# Editing a minibinder against a bacterial heavy metal-binding domain-containing protein

The target is a heavy metal-binding domain-containing protein from bacteria.

Target sequence: MVFFGGKKRPGDEVDEQRYEAARNAYFNGRVKIVTTERVEGREIKWVFGLVASRSFSADTAFYGLVNSALEAGADAIVGYRESVAFHPEGERHFTCYGTAVFLEPQKKTGRTV

Starting minibinder: MPRFKSAEEMIEMQRKVLENARELDDILTLSAMERVYRNTRAQADAFEFEDPEDRAEALRIVEELRQMAEAKR

Modelled complex:
């Protein structure tokens, strides 16, 4: 009996491009991810709803989630959660999920005062 | 302003939300599933449908989410 993670398709160039775009969007702040229901200092304009990504790789699940937010045109994921399922065959499934939202445009830099 | 330019675009997103909710049903709490339902309902309520078949599909998705939330009580 041989288990291979049938998820891995060698040479999938489209998946690599999506992964890099999602990773860039996360690190440059285009898609914000918070465990709380709100992004501090920002108001939610629209709620898209539940987005999720599952993978045997934690990074793939995480950036897959970011990619789902990008596809929705969202700029944040609130209520970010993770779940790990343990399979008897020794494989772990990572699920990253949350609520994709649009934030109100960044207000002026001036505060009260 | 709404991101959705058409009913088709909104319904496709709602179908993905429903599919995600089905897949995560064993993980989501009642509160989380209720939030998914309410957000999807608000989208359908706010959209002006021209095609009654599109409205019916959006409402079908909303109803299924409501039932999934209710089943968690």

All structures and binding outcomes here are computed predictions, and none has been measured.

1. In simulations of the complex, the variant carrying N20L and A32E is predicted to bind far more favorably than the starting design. In the binder's first helix, N20 hydrogen-bonds to the backbone of target L50. Leucine gives up that bond but spreads across target L50, V51 and A52, a nonpolar stretch of strand that suits an aliphatic side chain. In the second helix, A32 has no steady contact, whereas glutamate reaches target Y97, lying against it and forming a hydrogen bond. Binder V17 and L24 lose some packing along the way. Either edit could account for the gain, and both go forward in the new incumbent.

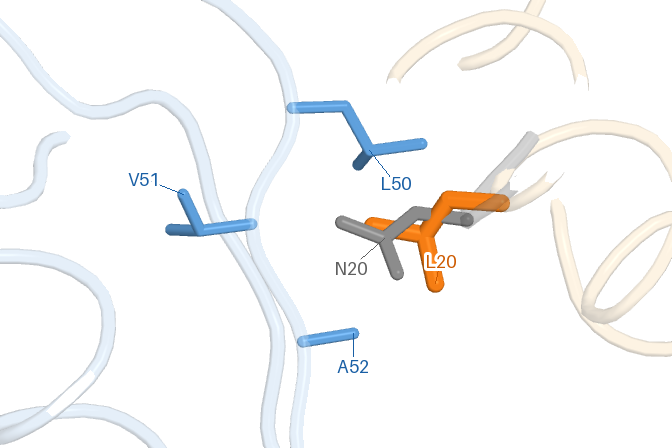
N20L beside target L50, V51 and A52, with the old side chain in gray, the new one in orange and target residues in blue. Here and below, any dashes link polar atoms that lie close in one sampled model; some don't hold up in repeat predictions, and the text doesn't count them.

2. For E32Q, predicted binding is much lower than the incumbent's. Glutamine is almost the same size as glutamate, yet it loses the hydrogen bond to target Y97 and only grazes that residue and target R81. I infer that the charge matters: a carboxylate is a stronger acceptor for a tyrosine hydroxyl, and the nearby arginine may favor it too. E32 stays.

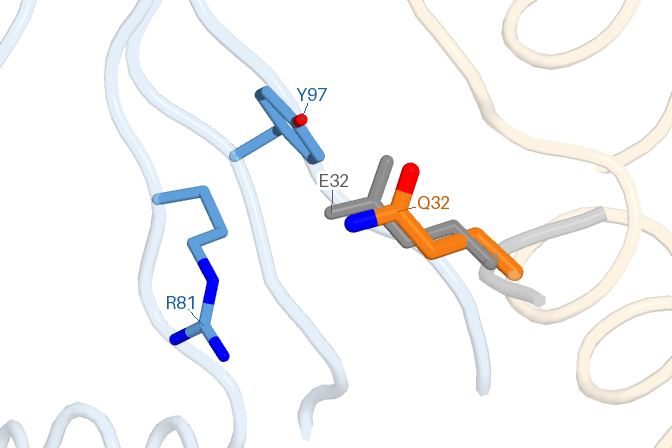
E32Q with target R81 and Y97.

3. L28K with R35A leaves the binder a much weaker one in the prediction. L28, in the loop between the first two helices, rests against target Y97, and R35, in the second helix, forms a salt bridge with target E37. The variant has no reliable placement on the target, so there are no new contacts to read. Putting a charge on a hydrophobic contact and removing an ion pair could each be costly, and neither edit is kept.

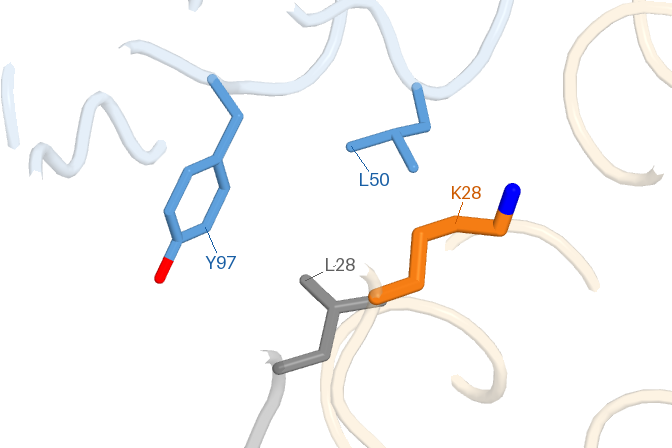
L28K with target L50 and Y97.

4. The R3Y variant is modelled to bind about as favorably as the incumbent. R3, in the binder's N-terminal loop, leans on target W46. Tyrosine keeps that contact, adds target F102 and hydrogen-bonds to the backbone of target A72. The richer contacts bring no clear benefit, perhaps because a loose terminus pays for becoming ordered. The incumbent keeps R3.

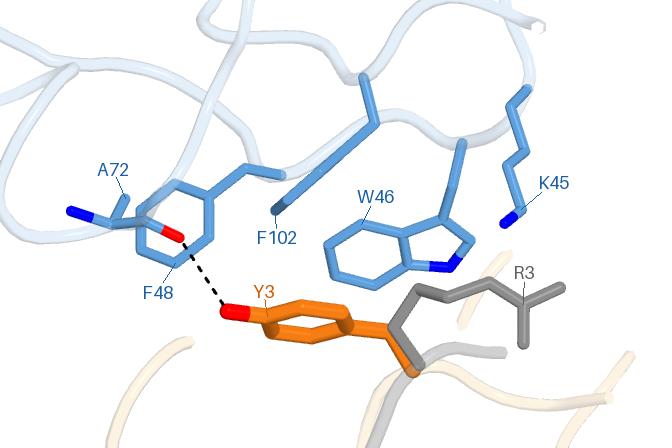
R3Y among target K45, W46, F48, A72 and F102.

5. For R3P with E32D, computed binding holds steady. Proline meets target W46 as arginine does, and aspartate retains both the packing and the hydrogen bond with target Y97. Set beside trial 2, this suggests that binder position 32 cares more about having a carboxylate than about its reach, although the accompanying edit makes the comparison imperfect. The incumbent is unchanged.

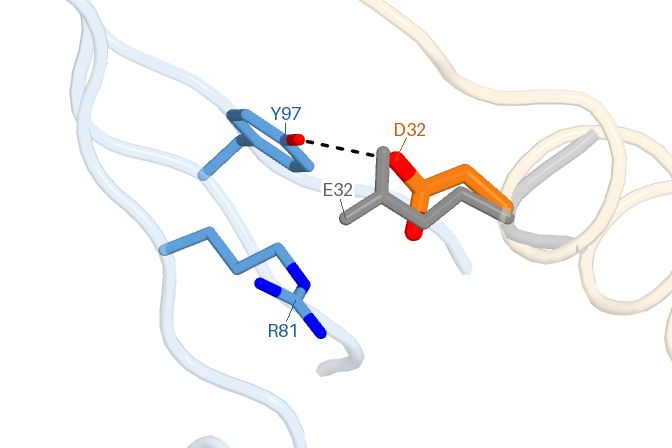
E32D with target R81 and Y97.

6. N39K is predicted to make a much weaker binder. N39, in the second helix, sits against target V47. Lysine keeps that contact and extends to target T99, while binder M13 and V17 pick up target A72 and G49. Nothing in these added contacts explains the drop. A long, positively charged side chain may simply fit poorly here, and it is not kept.

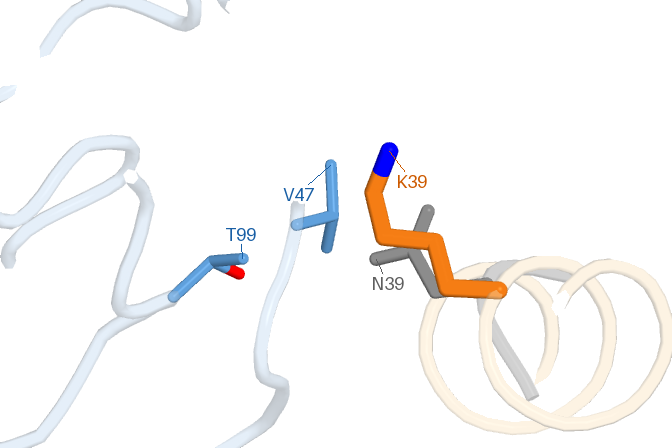
N39K with target V47 and T99.

7. With E23R and N39K together, the simulated complex is about as favorable as the incumbent's. The binder, however, takes a different pose. E23, in the first helix, pairs with target R54; the arginine replacing it forms a salt bridge with target E71 instead, while lying close to the like charge of target R18. K39 now touches target W46 and hydrogen-bonds to the backbone of target V47. Because this is another arrangement, it does not show that lysine is acceptable in the original one. Neither edit goes forward.

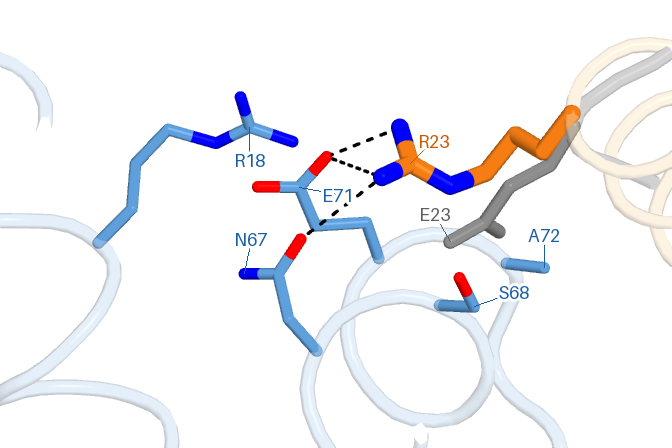
E23R, with the old binder laid onto the new pose, among target R18, N67, S68, E71 and A72.

8. For N39D, predicted binding is higher. Aspartate lies against target V47 just as asparagine does, and elsewhere binder V17 regains target G49 and binder R35 contacts target T99. The edit changes charge with almost no change in shape, so, given the result for lysine alone, I suspect an electrostatic preference. No new salt bridge appears to confirm it. D39 joins the incumbent.

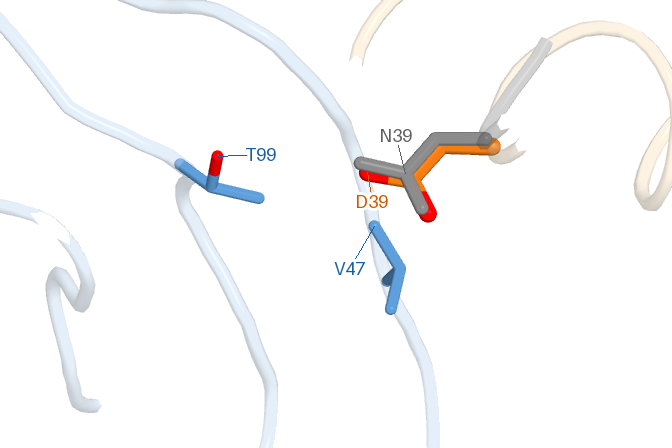
N39D with target V47 and T99.

9. K5E with M13R yields a stronger binder in the model. Position 5, in the N-terminal loop, has no steady target contact as either residue. In the first helix, M13 rests on target F48; arginine preserves that packing and adds a hydrogen bond to the backbone of target L50. Its long aliphatic stem and polar tip suit a site offering both a ring and an accessible backbone. Binder F4 also gains target W46, while V17 loses target G49 and L20 loses target A52. M13R is the more visible explanation, but a charge effect from K5E cannot be excluded. Both are carried forward.

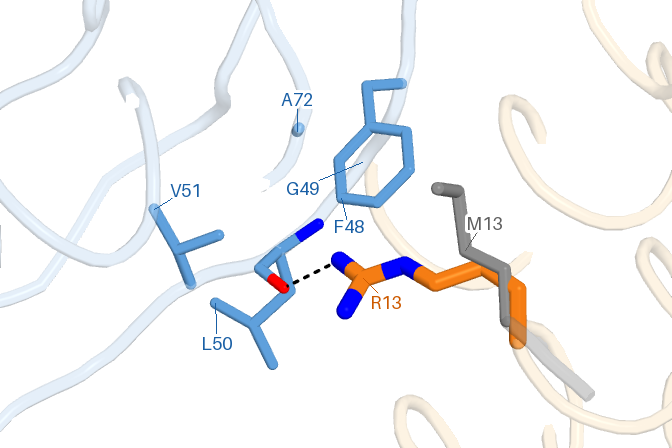
M13R among target F48, G49, L50, V51 and A72.

10. In simulation, the R3L variant is expected to bind about as well as the incumbent. Leucine touches target W46, as arginine does, and also target F102. Binder R13 gains a hydrogen bond to the backbone of target F48, but binder F4 loses W46. This looks like a redistribution of contacts around the same aromatic patch, and R3 remains.

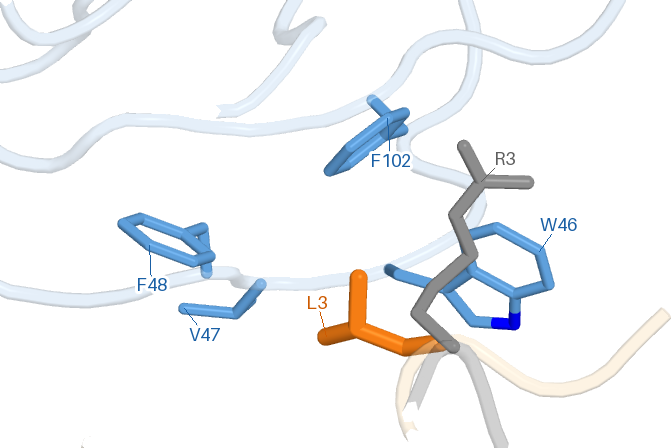
R3L with target W46, V47, F48 and F102.

11. For M1R, expected binding is essentially level. The binder's first residue only brushes target K45 as methionine, and K45 and F102 as arginine. So marginal a contact probably leaves the side chain little influence, even with a positive charge near a lysine. The edit is not adopted.

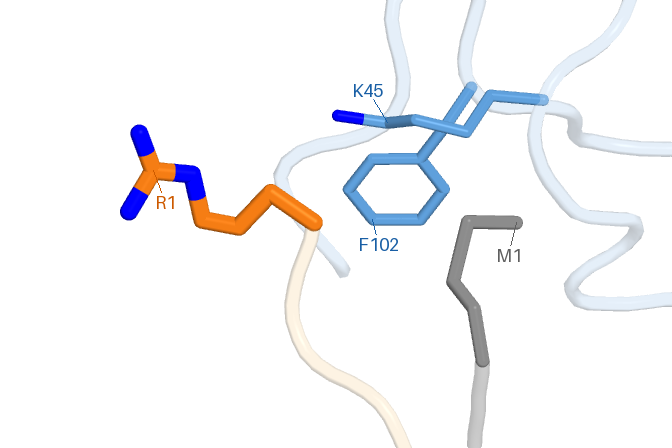
M1R, with the old binder laid onto the new pose, near target K45 and F102.

12. A21R with E23D leaves an about equally good binder by prediction. Both positions are in the first helix. Residue 21 skims target L50 before and after. E23 by now makes only slight contact with target R54, and D23 forms a backbone hydrogen bond with it; binder L24 also gains target L50. These appear to be peripheral adjustments, and the incumbent stands.

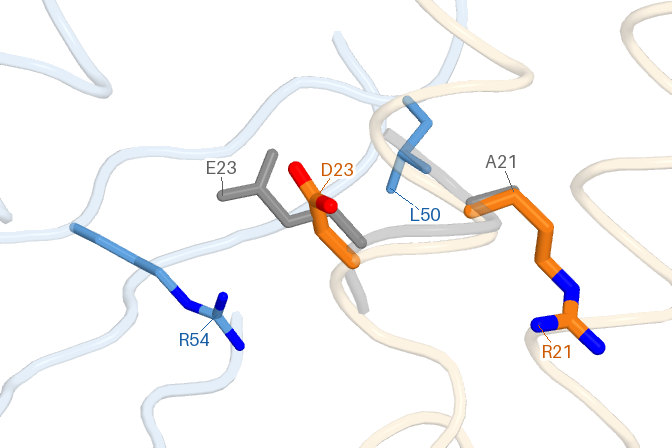
E23D and A21R with target L50 and R54.

13. The Q43Y variant is predicted to bind less favorably than the incumbent. Q43, in the second helix, hydrogen-bonds to the backbone of target V47 and F48, a job suited to an amide that can both donate and accept. Tyrosine exchanges those bonds for packing against target W46. Binder F4 loses W46, and R13 loses its bond to target L50. The ring seems poor compensation for the backbone bonds, so Q43 stays.

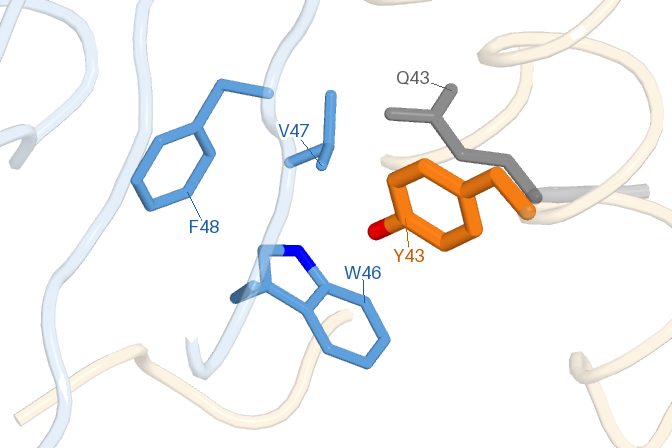
Q43Y with target W46, V47 and F48.

14. For D39Y, computed binding is far lower. Aspartate sits against target V47, but with tyrosine the model cannot settle on a placement for the binder. The edit removes the negative charge and adds considerable bulk, and either could be responsible. D39 is retained.

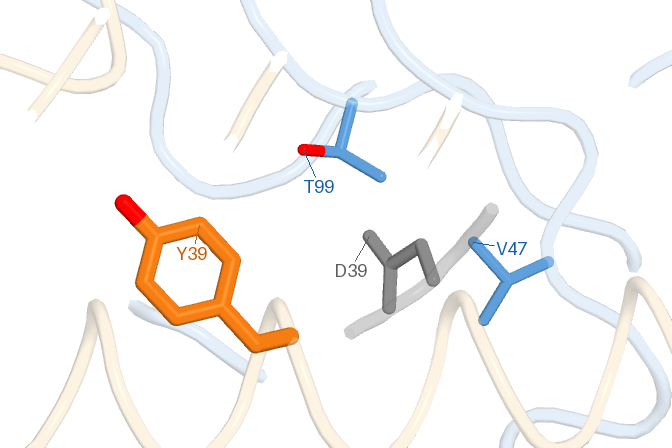
D39Y, with the variant laid onto the earlier design's pose, near target V47 and T99.

15. M1Y with F4M is predicted to leave binding about as good as before. Tyrosine turns a glancing contact with target K45 into real packing, while methionine gives up the hold F4 has on target W46 and F48. Binder R13 reaches W46 and moves its backbone hydrogen bond from target L50 to F48. Binder L20 regains target A52, and Q43 loses its bond to F48. Gains and losses may cancel, and neither edit is kept.

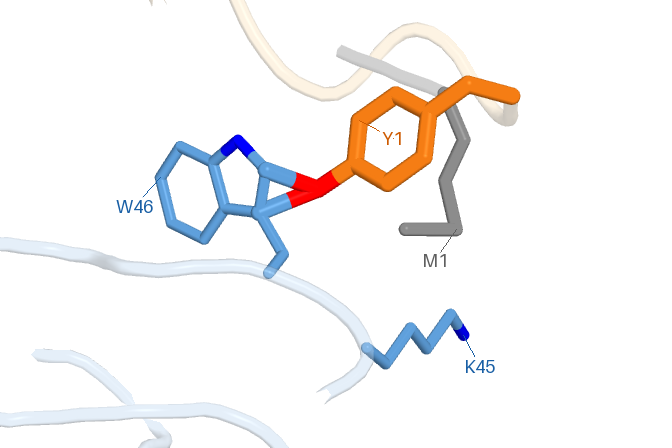
M1Y with target K45 and W46.

16. The variant with F4L and L20M is computed to bind less favorably than the incumbent. Leucine at position 4 makes no steady contact where phenylalanine meets target W46 and F48. Methionine at 20 keeps target L50 but exchanges V51 for A52. Binder R13 again reaches W46 and switches its bond from L50 to F48. Since the F4 contacts also vanish in trial 15 without a net cost, L20M is a reasonable suspect, though M1Y may have compensated there. Both edits are dropped.

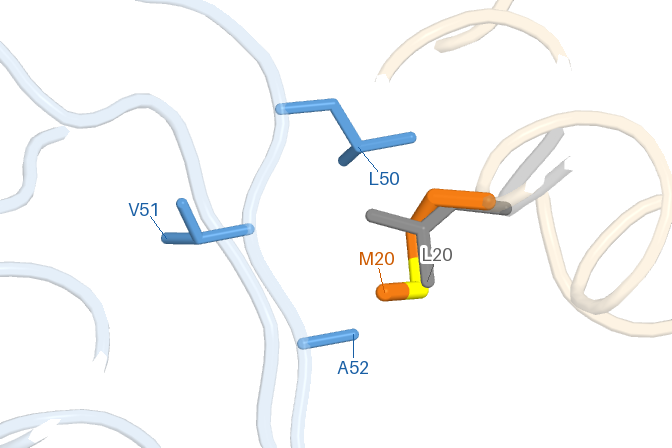
L20M with target L50, V51 and A52.

17. For V17I with D39G, predicted binding falls sharply. V17, in the first helix, is only just in contact with target L50, and D39 lies against target V47. The variant gives no dependable pose to compare. Glycine removes the carboxylate and tends to destabilize a helix, which would fit the sensitivity of position 39, but isoleucine may contribute as well. The incumbent keeps both residues.

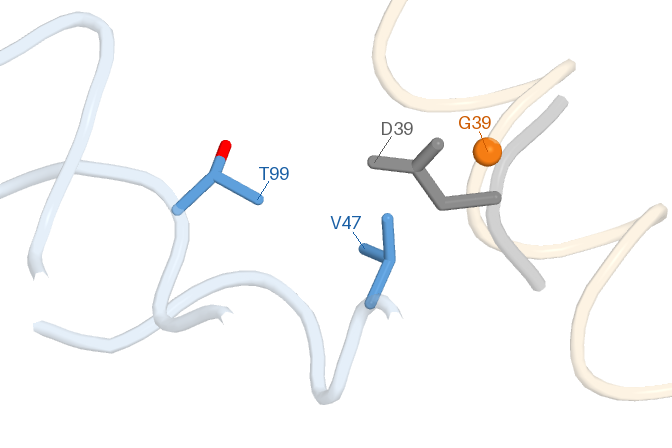
D39G, with the variant laid onto the earlier design's pose, near target V47 and T99.

18. R3K with R13M leaves the binder weaker in the prediction. Lysine retains target W46 and adds F102, and binder L20 regains target A52. Methionine at 13 still rests on target F48 but cannot make arginine's hydrogen bond to the backbone of target L50. Position 3 has been tolerant and E5 is still present, so this supports a real contribution from R13 without isolating it. Neither edit is adopted.

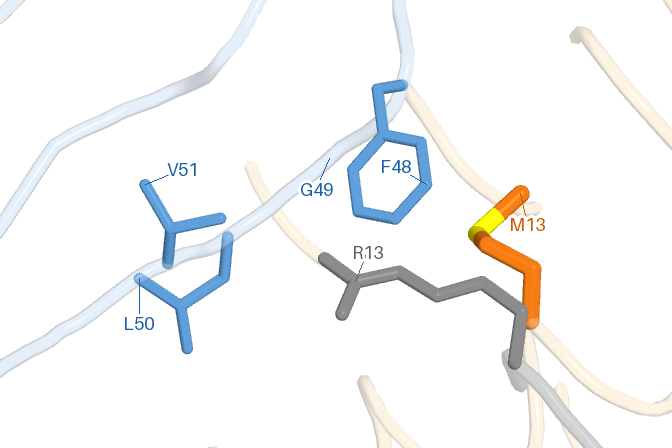
R13M with target F48, G49, L50 and V51.

19. The variant carrying R13L and D39Y is modelled to bind far less favorably than the incumbent. Leucine keeps the packing against target F48 and loses the backbone bond to target L50. Tyrosine can be placed this time, touching target T99 as well as V47, much as lysine does in trial 6. D39Y alone already causes a large predicted loss, so little can be concluded about R13L. The incumbent is unchanged.

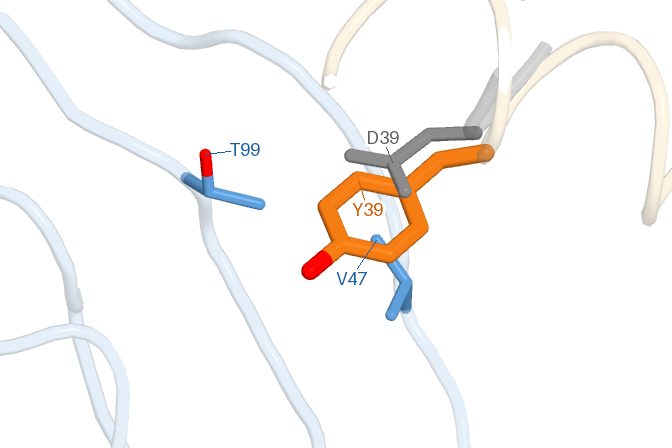
D39Y with target V47 and T99.

The best design overall is the one from trial 9, carrying K5E, M13R, N20L, A32E and N39D. It is predicted to bind far better than the starting design, with a confidently modelled interface.

Final sequence: MPRFESAEEMIERQRKVLELARELDDILTLSEMERVYRDTRAQADAFEFEDPEDRAEALRIVEELRQMAEAKR

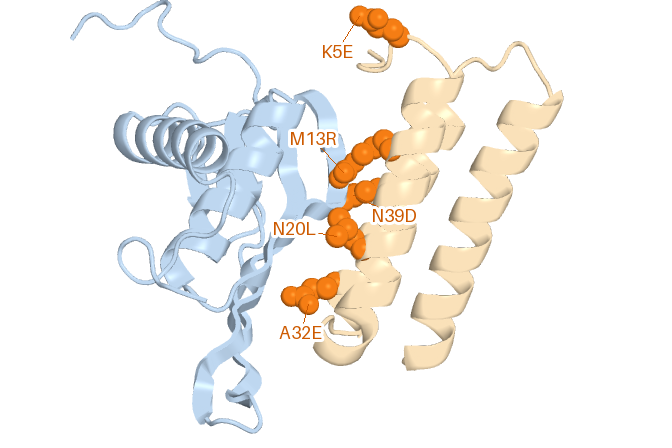
The whole final complex, with the target in pale blue, the binder in pale orange and the side chains that differ from the start as orange spheres.

The predictions favor a binder that covers the target's exposed strands with nonpolar side chains and anchors itself with a few specific polar ones. Binder L20 and V36 cover target L50, with L20 extending to V51, while binder L24, I27 and L28 gather around target Y97. Of these, only 20 and 28 are edited, always with a second change, so their case rests largely on structure.

Among the polar positions, the predictions favor a carboxylate at binder 32 to bond with target Y97, a small acidic residue at 39 beside target V47, and glutamine at 43 for the backbone of target V47 and F48. Arginine at 13 is probably useful too, combining packing on target F48 with a backbone bond. Binder positions 1 and 3 are tolerant, and 21 and 23 appear so when edited together in trial 12, but extra contacts there bring no predicted gain.

The things to avoid are a neutral amide at 32, lysine or tyrosine at 39 in this pose, an aromatic ring in place of Q43, and giving up L28 and R35 together.